# Mutating a helical minibinder against a Bacteroides DUF2693 protein

Target, a DUF2693 domain-containing protein: MTKEKRLIATNKTEEERDRLTEVWKKRIVSEKGYSETIAERIAEKVKSLADYMQYGHAIIAYYRQNGSFQLVTGTLISYSKDFHHSYDMKQVHSTFIFWCMEEKGWRTFQIENFLDWKPIV

Starting binder, 69 residues: MSRKEKEKIVEELQDETGKLAAEIIKLAKLMARGGSGTLRKIFKKLKKEFEKKYDKLEEILKEISEEEQ

In silico complex, binder last:
Amino acid sequence: MTKEKRLIATNKTEEERDRLTEVWKKRIVSEKGYSETIAERIAEKVKSLADYMQYGHAIIAYYRQNGSFQLVTGTLISYSKDFHHSYDMKQVHSTFIFWCMEEKGWRTFQIENFLDWKPIV
Amino acid sequence: MSRKEKEKIVEELQDETGKLAAEIIKLAKLMARGGSGTLRKIFKKLKKEFEKKYDKLEEILKEISEEEQ
Repeated sequence: MTKEKRLIATNKTEEERDRLTEVWKKRIVSEKGYSETIAERIAEKVKSLADYMQYGHAIIAYYRQNGSFQLVTGTLISYSKDFHHSYDMKQVHSTFIFWCMEEKGWRTFQIENFLDWKPIV
Repeated sequence: MSRKEKEKIVEELQDETGKLAAEIIKLAKLMARGGSGTLRKIFKKLKKEFEKKYDKLEEILKEISEEEQ
């Protein structure tokens, strides 16, 4: 196998290792100072929230940019109806949008300000 | 405090927030039927307790992160 073929295969493998949540992990490390291990755990929680809210409701804990703590009920069920395209979490780079049941409107949080979530069953 | 002790505290805080979330969900359902000023005050109190637990969790996660770096 030539050097060029090995380099191409290596690049392909590195692209496959790039995960949907890598952007979120890097942002959490940069903005909160967590280790990559802790940031990866948090990014996986955000992914699970986005997956669940496409067909369910969740309690979400996060900080607003002004530092105020928020604990709200959110969903993405009506996303396609309201935005006229399907939800694609790969397009979420820093700003996570959701429908807030309490405020009856679309609200956002920055990925690094996410704390935790629980499903409403 | 050792890494194992910090991880145990993280687990305990996550369990406590899970129990708080269950109570908050019950209150949210009651408020949807016809909330009162009393229910809103209880909800705010539980939200404050939830915040305190997450503040502590963040402190411990930051300590763990510093030890890994």

Binder helix 1 lay against target strand residues Ile59, Leu71 and Lys118. Helix 2 ran from target Phe69 and Tyr63, past Leu115 and Asp116, to the loop carrying Tyr34 and Ser35. All structures here were predicted by computer, and all effects were calculated from their interfaces rather than measured. Each mutant was built on, and compared with, the template, the best design up to that point.

## Gly18Thr + Glu68Asn

Gly18Thr + Glu68Asn had much lower predicted affinity. Binder Gly18 had grazed target Lys118, and Glu68 had hydrogen-bonded to target Ser35. The mutant could not be placed reliably, and neither mutation could be singled out.

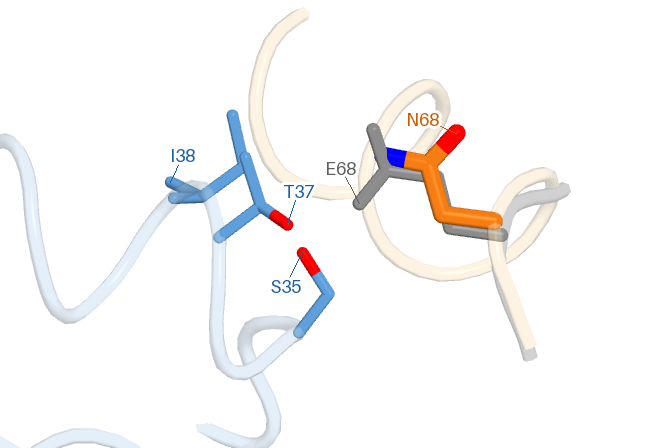
Glu68Asn overlaid on the template's pose near target Ser35 and Ile38, with the old side chain gray, the new one orange and target residues blue. Here and below, any dashes link polar atoms that lie close in one sampled model; the text follows the consensus of the predictions, so the two can differ.

## Glu51Asp

Glu51Asp was predicted to bind far worse. The glutamate had rested on target Phe69, and aspartate, one methylene shorter, may have offered that ring too little aliphatic surface, though the mutant's placement was uncertain.

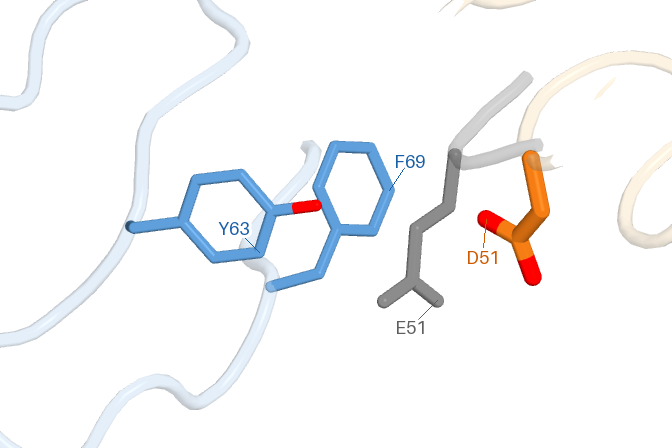
Glu51Asp beside target Tyr63 and Phe69.

## Lys62Ser

With Lys62Ser, predicted affinity fell. The lysine had lain against target Tyr34, a contact that serine was probably too small to replace. No dependable binding geometry emerged to confirm this.

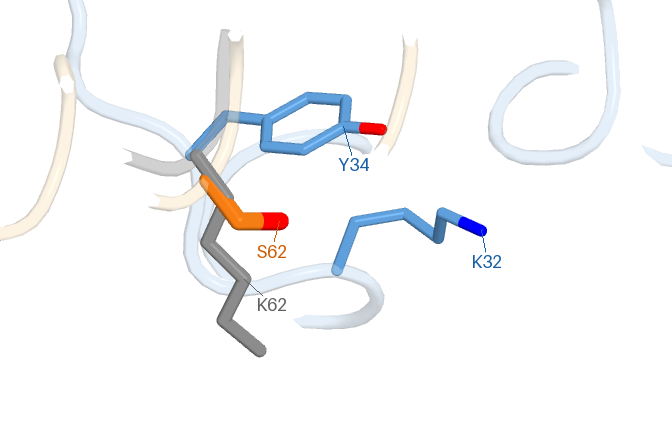
Lys62Ser near target Lys32 and Tyr34.

## Phe50His

Phe50His lowered predicted affinity sharply. The phenylalanine had packed against target Phe69 and Leu71. The new arrangement was unresolved, but a smaller, polar ring plausibly suited this hydrophobic patch poorly.

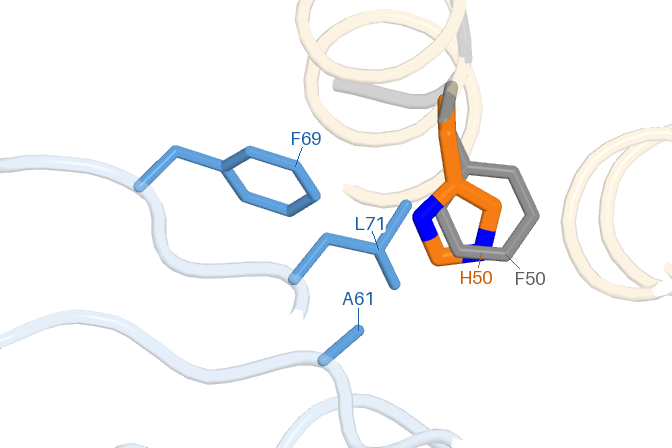
Phe50His overlaid on the template's pose, with target Ala61, Phe69 and Leu71.

## Lys62Met + Ser65His

Lys62Met + Ser65His was predicted to bind much worse. Both original residues had touched target Tyr34, and Ser65 had also hydrogen-bonded to the backbone of target Ser35. Without a trustworthy model of the complex, their contributions remained unclear.

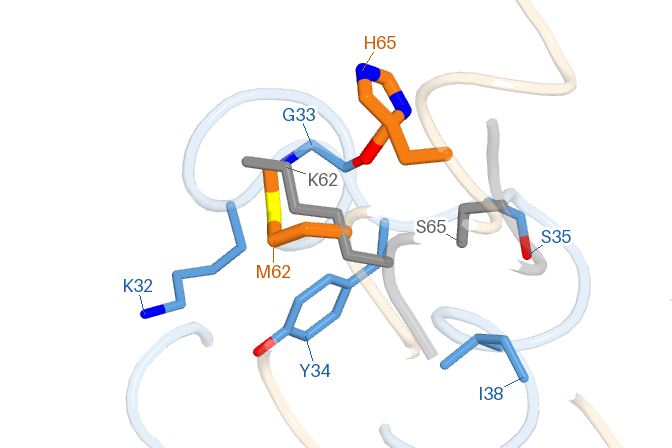
Lys62Met + Ser65His along target Lys32, Gly33, Tyr34 and Ser35.

## Gly18Asp

Gly18Asp gave much higher predicted affinity. Where glycine had only brushed target Lys118, aspartate packed against it and formed a salt bridge, the likely source of the gain. Binder Lys29 also picked up a hydrogen bond to the backbone of target Val121, while Ile24 lost touch with target Ile59. This mutant became the template.

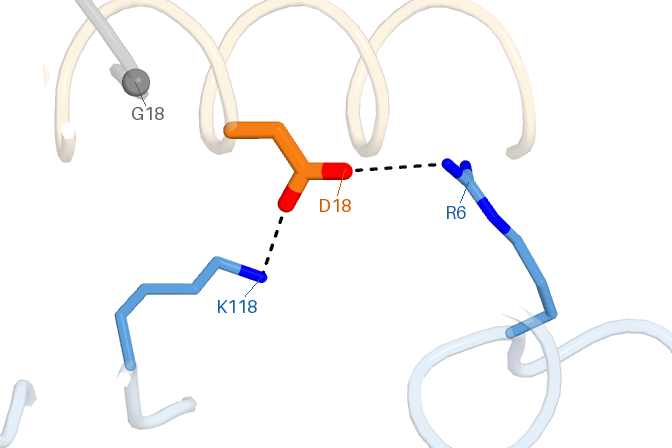
Gly18Asp with target Arg6 and Lys118.

## Leu61His

Leu61His was predicted to bind better. Histidine kept leucine's contacts with target Tyr34 and Ile38, so local packing did not obviously explain the gain. Farther away, binder Glu7 paired with target Arg41 and Thr17 hydrogen-bonded to target Lys118, although Lys29 lost its bond. His61 was carried forward.

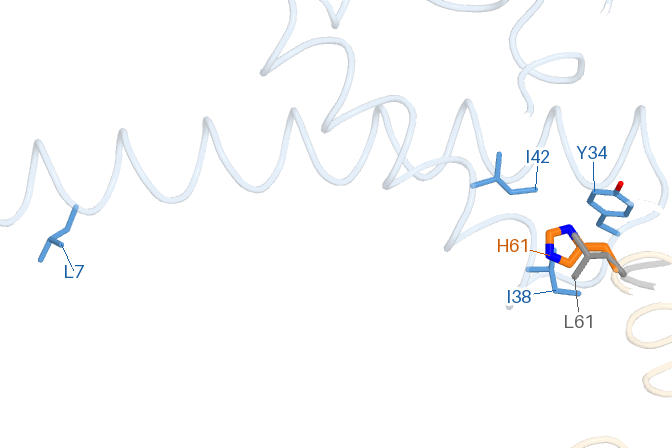
Leu61His among target Tyr34, Ile38 and Ile42.

## Asp18Gln + Glu58Asp

Predicted affinity was far lower for Asp18Gln + Glu58Asp. Neutral Gln18 still touched target Lys118 but could not form the salt bridge. Asp58 retained the bonds to target Lys32 and Tyr34, but packed against Tyr34 instead of Leu115. Losing the charge pair fitted the earlier Gly18Asp result, although either mutation could have contributed.

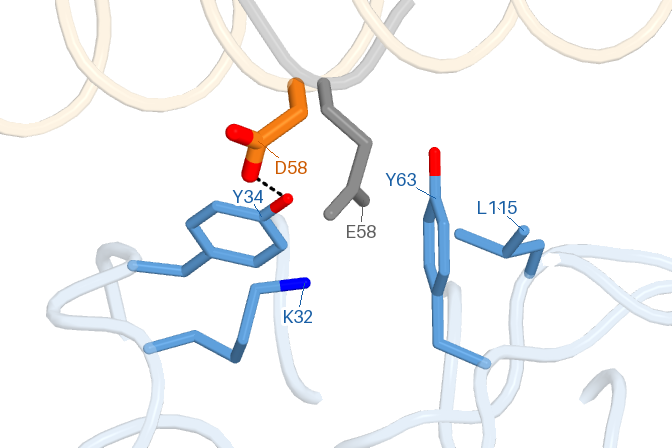
Glu58Asp with target Lys32, Tyr34 and Leu115.

## Ser65His

Ser65His, this time alone, was predicted to bind far worse. Serine had sat close enough to bond to the backbone of target Ser35, and an imidazole may have crowded that loop. The mutant had no reliable placement, but this mutation might also have accounted for the earlier result with Lys62Met.

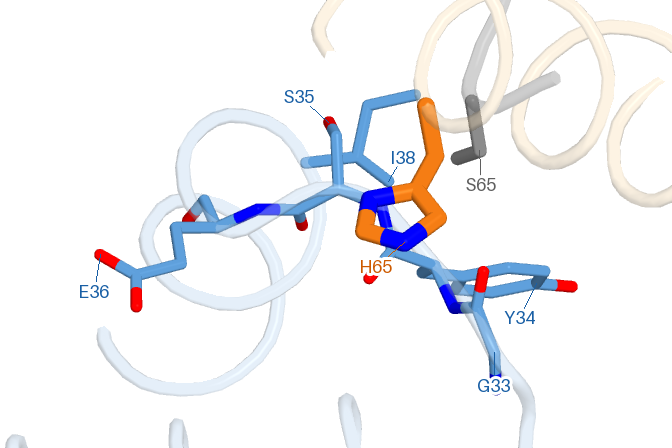
Ser65His overlaid on the template's pose, beside target Tyr34, Ser35 and Ile38.

## Glu51Trp

Glu51Trp caused a large drop in predicted affinity. The glutamate's contact with target Phe69 gave way to an ill-defined complex. Since aspartate had also fared badly, the position seemed sensitive to shape, with an indole perhaps too bulky.

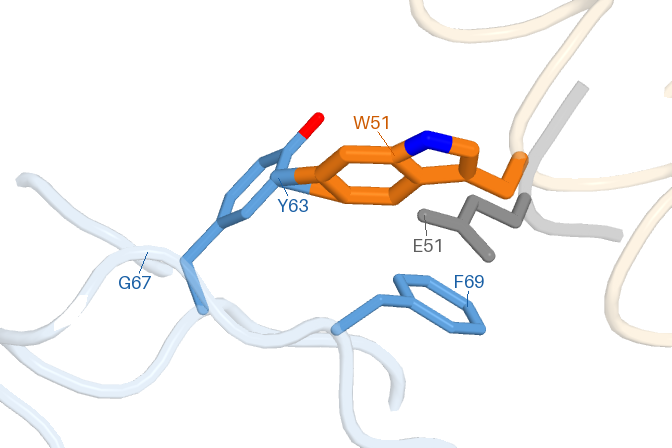
Glu51Trp near target Tyr63, Gly67 and Phe69.

## Ala21Leu + Glu51Lys

Ala21Leu + Glu51Lys raised predicted affinity. Leu21 kept alanine's contact with target Lys118 and extended to hydrophobic Ile59. Lys51 stayed on target Phe69 while adding packing and a hydrogen bond to Tyr63. Binder Gln14 also gained a bond to target Asp116, whereas the Glu7 and Thr17 interactions disappeared. Either mutation could have helped, and both entered the template.

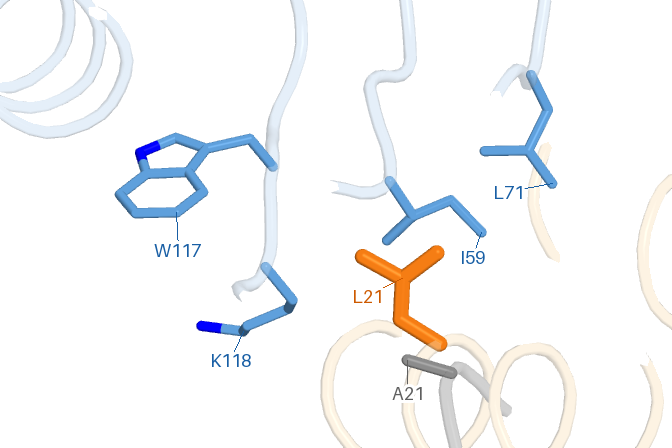
Ala21Leu with target Ile59, Leu71, Trp117 and Lys118.

## Lys29Asn

Lys29Asn was predicted to bind worse. In this template the lysine again hydrogen-bonded to the backbone of target Val121. Asparagine, apparently too short for that bond, merely skimmed target Ile120.

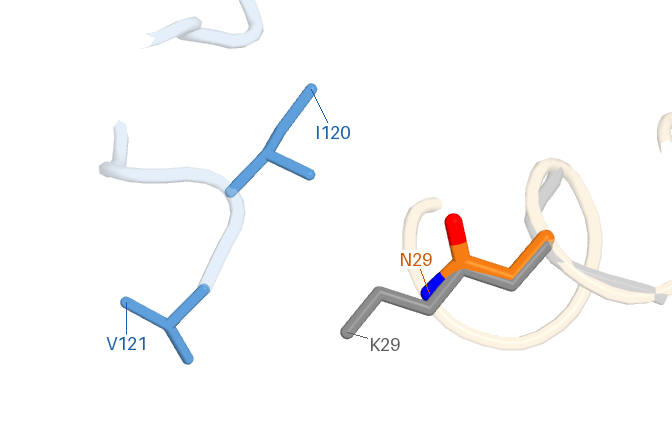
Lys29Asn beside target Ile120 and Val121.

## Gln14Tyr

Gln14Tyr left predicted affinity essentially unchanged. Glutamine's hydrogen bonds to target Lys45 and Asp116 were exchanged for packing against Arg41 and Lys45, and binder Glu11 gained a salt bridge to target Arg41. Gains and losses apparently balanced, and the template kept Gln14.

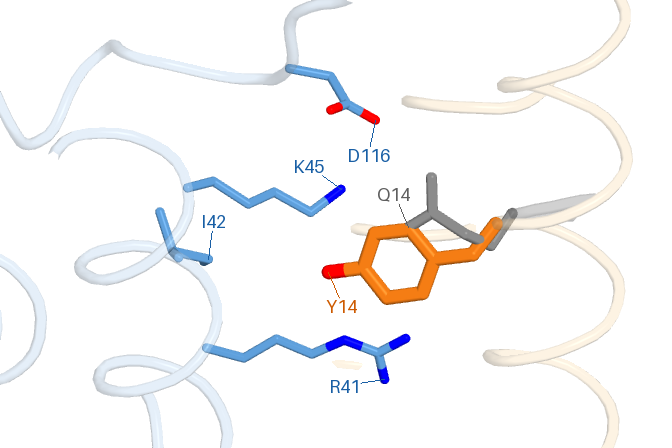
Gln14Tyr among target Arg41, Lys45 and Asp116.

## Lys51Ala

For Lys51Ala, predicted affinity was much lower. Alanine still touched target Phe69 but lost both the packing and the hydrogen bond to Tyr63, and binder Gln14 lost its bonds too. This suggested that lysine's reach mattered in the current template.

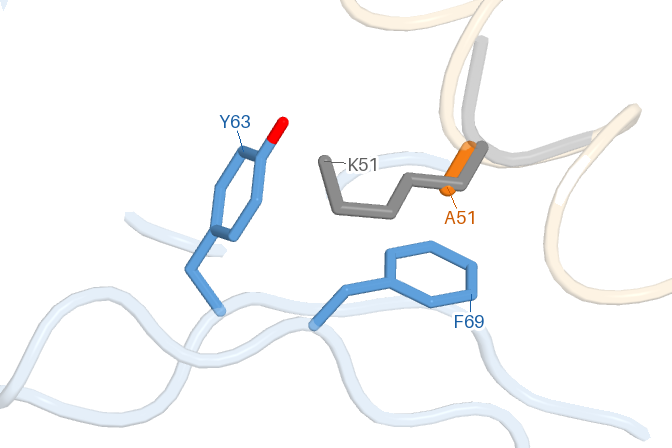
Lys51Ala with target Tyr63 and Phe69.

## Lys62Phe

Lys62Phe was predicted to bind about as well as the template. Lysine's packing against target Tyr34 became glancing contacts with Lys32, Gly33 and Tyr34. Taken with the serine result, this suggested that some bulk mattered more than charge here. Lys62 stayed.

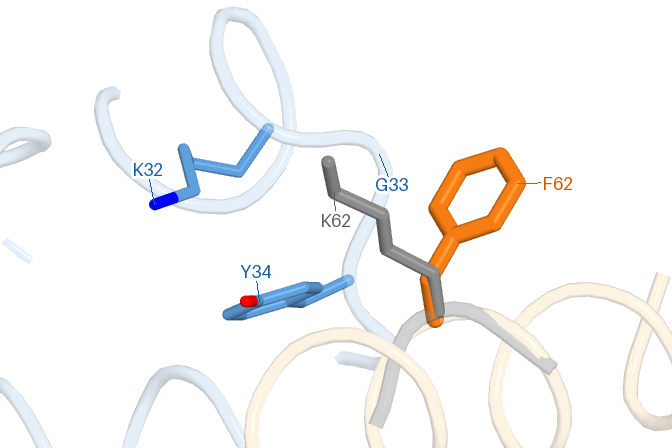
Lys62Phe near target Lys32, Gly33 and Tyr34.

## Leu21Phe + Glu58Leu

Leu21Phe + Glu58Leu reduced predicted affinity substantially. Phe21 added target Asp116 and Trp117 to leucine's contacts. Leu58 still touched target Leu115 but gave up the salt bridge to Lys32 and the hydrogen bond to Tyr34. Those polar losses were a plausible cause, though strain from the larger ring could not be excluded.

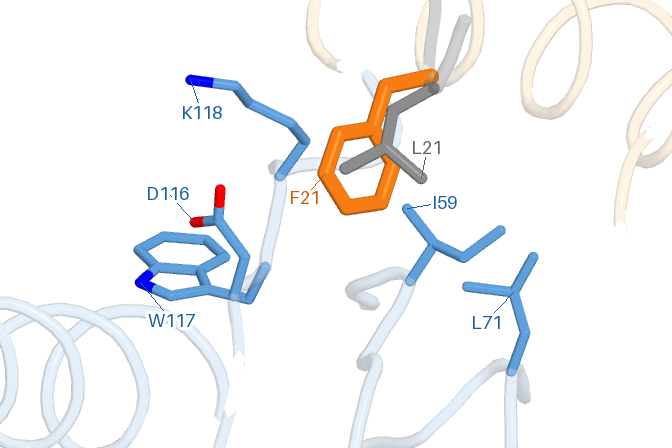
Leu21Phe with target Ile59, Asp116, Trp117 and Lys118.

## Leu21Gln + Lys51Arg

Leu21Gln + Lys51Arg was predicted to bind much worse. Polar Gln21 kept target Lys118 but lost Ile59, while Arg51 kept target Phe69 but lost Tyr63, despite conserving the charge. Hydrogen bonds from binder Gln14, and from Tyr54 to the target Leu115 backbone, also vanished. The loss could not be assigned to either mutation.

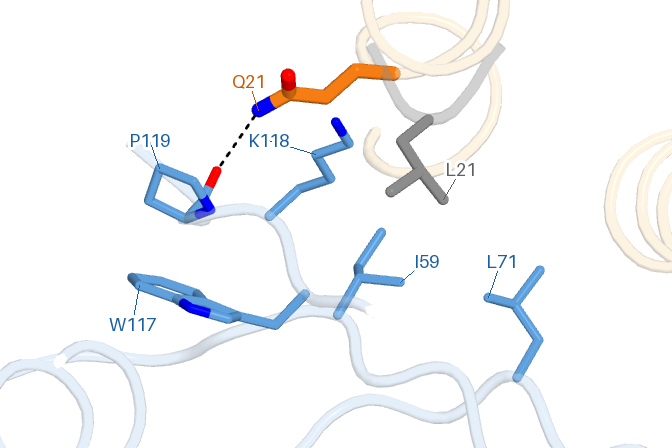
Leu21Gln near target Ile59, Leu71 and Lys118.

## The final design

The best design was Gly18Asp + Ala21Leu + Glu51Lys + Leu61His, with a confidently modelled interface and much higher predicted affinity than the starting binder.

Final sequence: MSRKEKEKIVEELQDETDKLLAEIIKLAKLMARGGSGTLRKIFKKLKKEFKKKYDKLEEIHKEISEEEQ

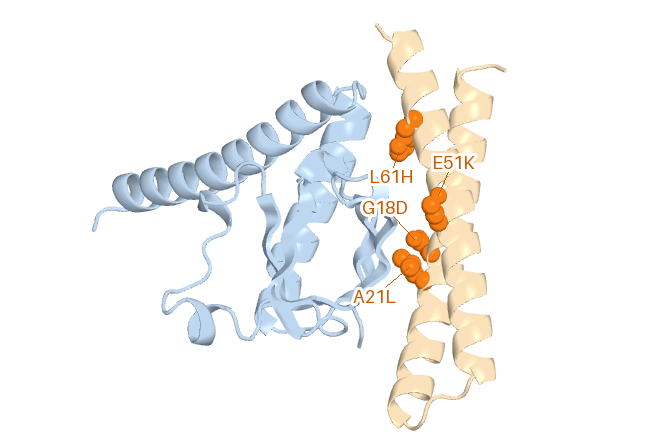
The final complex, with the target pale blue, the binder pale orange and the mutated side chains as orange spheres.

## What the target wants

On binder helix 1, the predictions favored aspartate at 18 to pair with target Lys118, even with target Asp116 nearby, and a long hydrogen-bond donor at 29 for the Val121 backbone. Leucine at 21 joined Ile24 and Ile25 on target Ile59, although it was never tested alone. Position 14 accepted glutamine or tyrosine.

On helix 2, they favored phenylalanine at 50 against target Phe69, lysine at 51 spanning Phe69 and Tyr63, and histidine over leucine at 61. Position 62 suited a large side chain and 65 a small polar one. Glu58 bridged target Lys32 and Tyr34, but was changed only in double mutants. Tyr54 and Asp55 bonded to target Asp116 and Tyr63, respectively, and went untested.

The predictions argued against shortening the side chains at 29, 51 or 62, against tryptophan at 51 and histidine at 50 or 65, and, less certainly, against removing the acids at 18 and 58.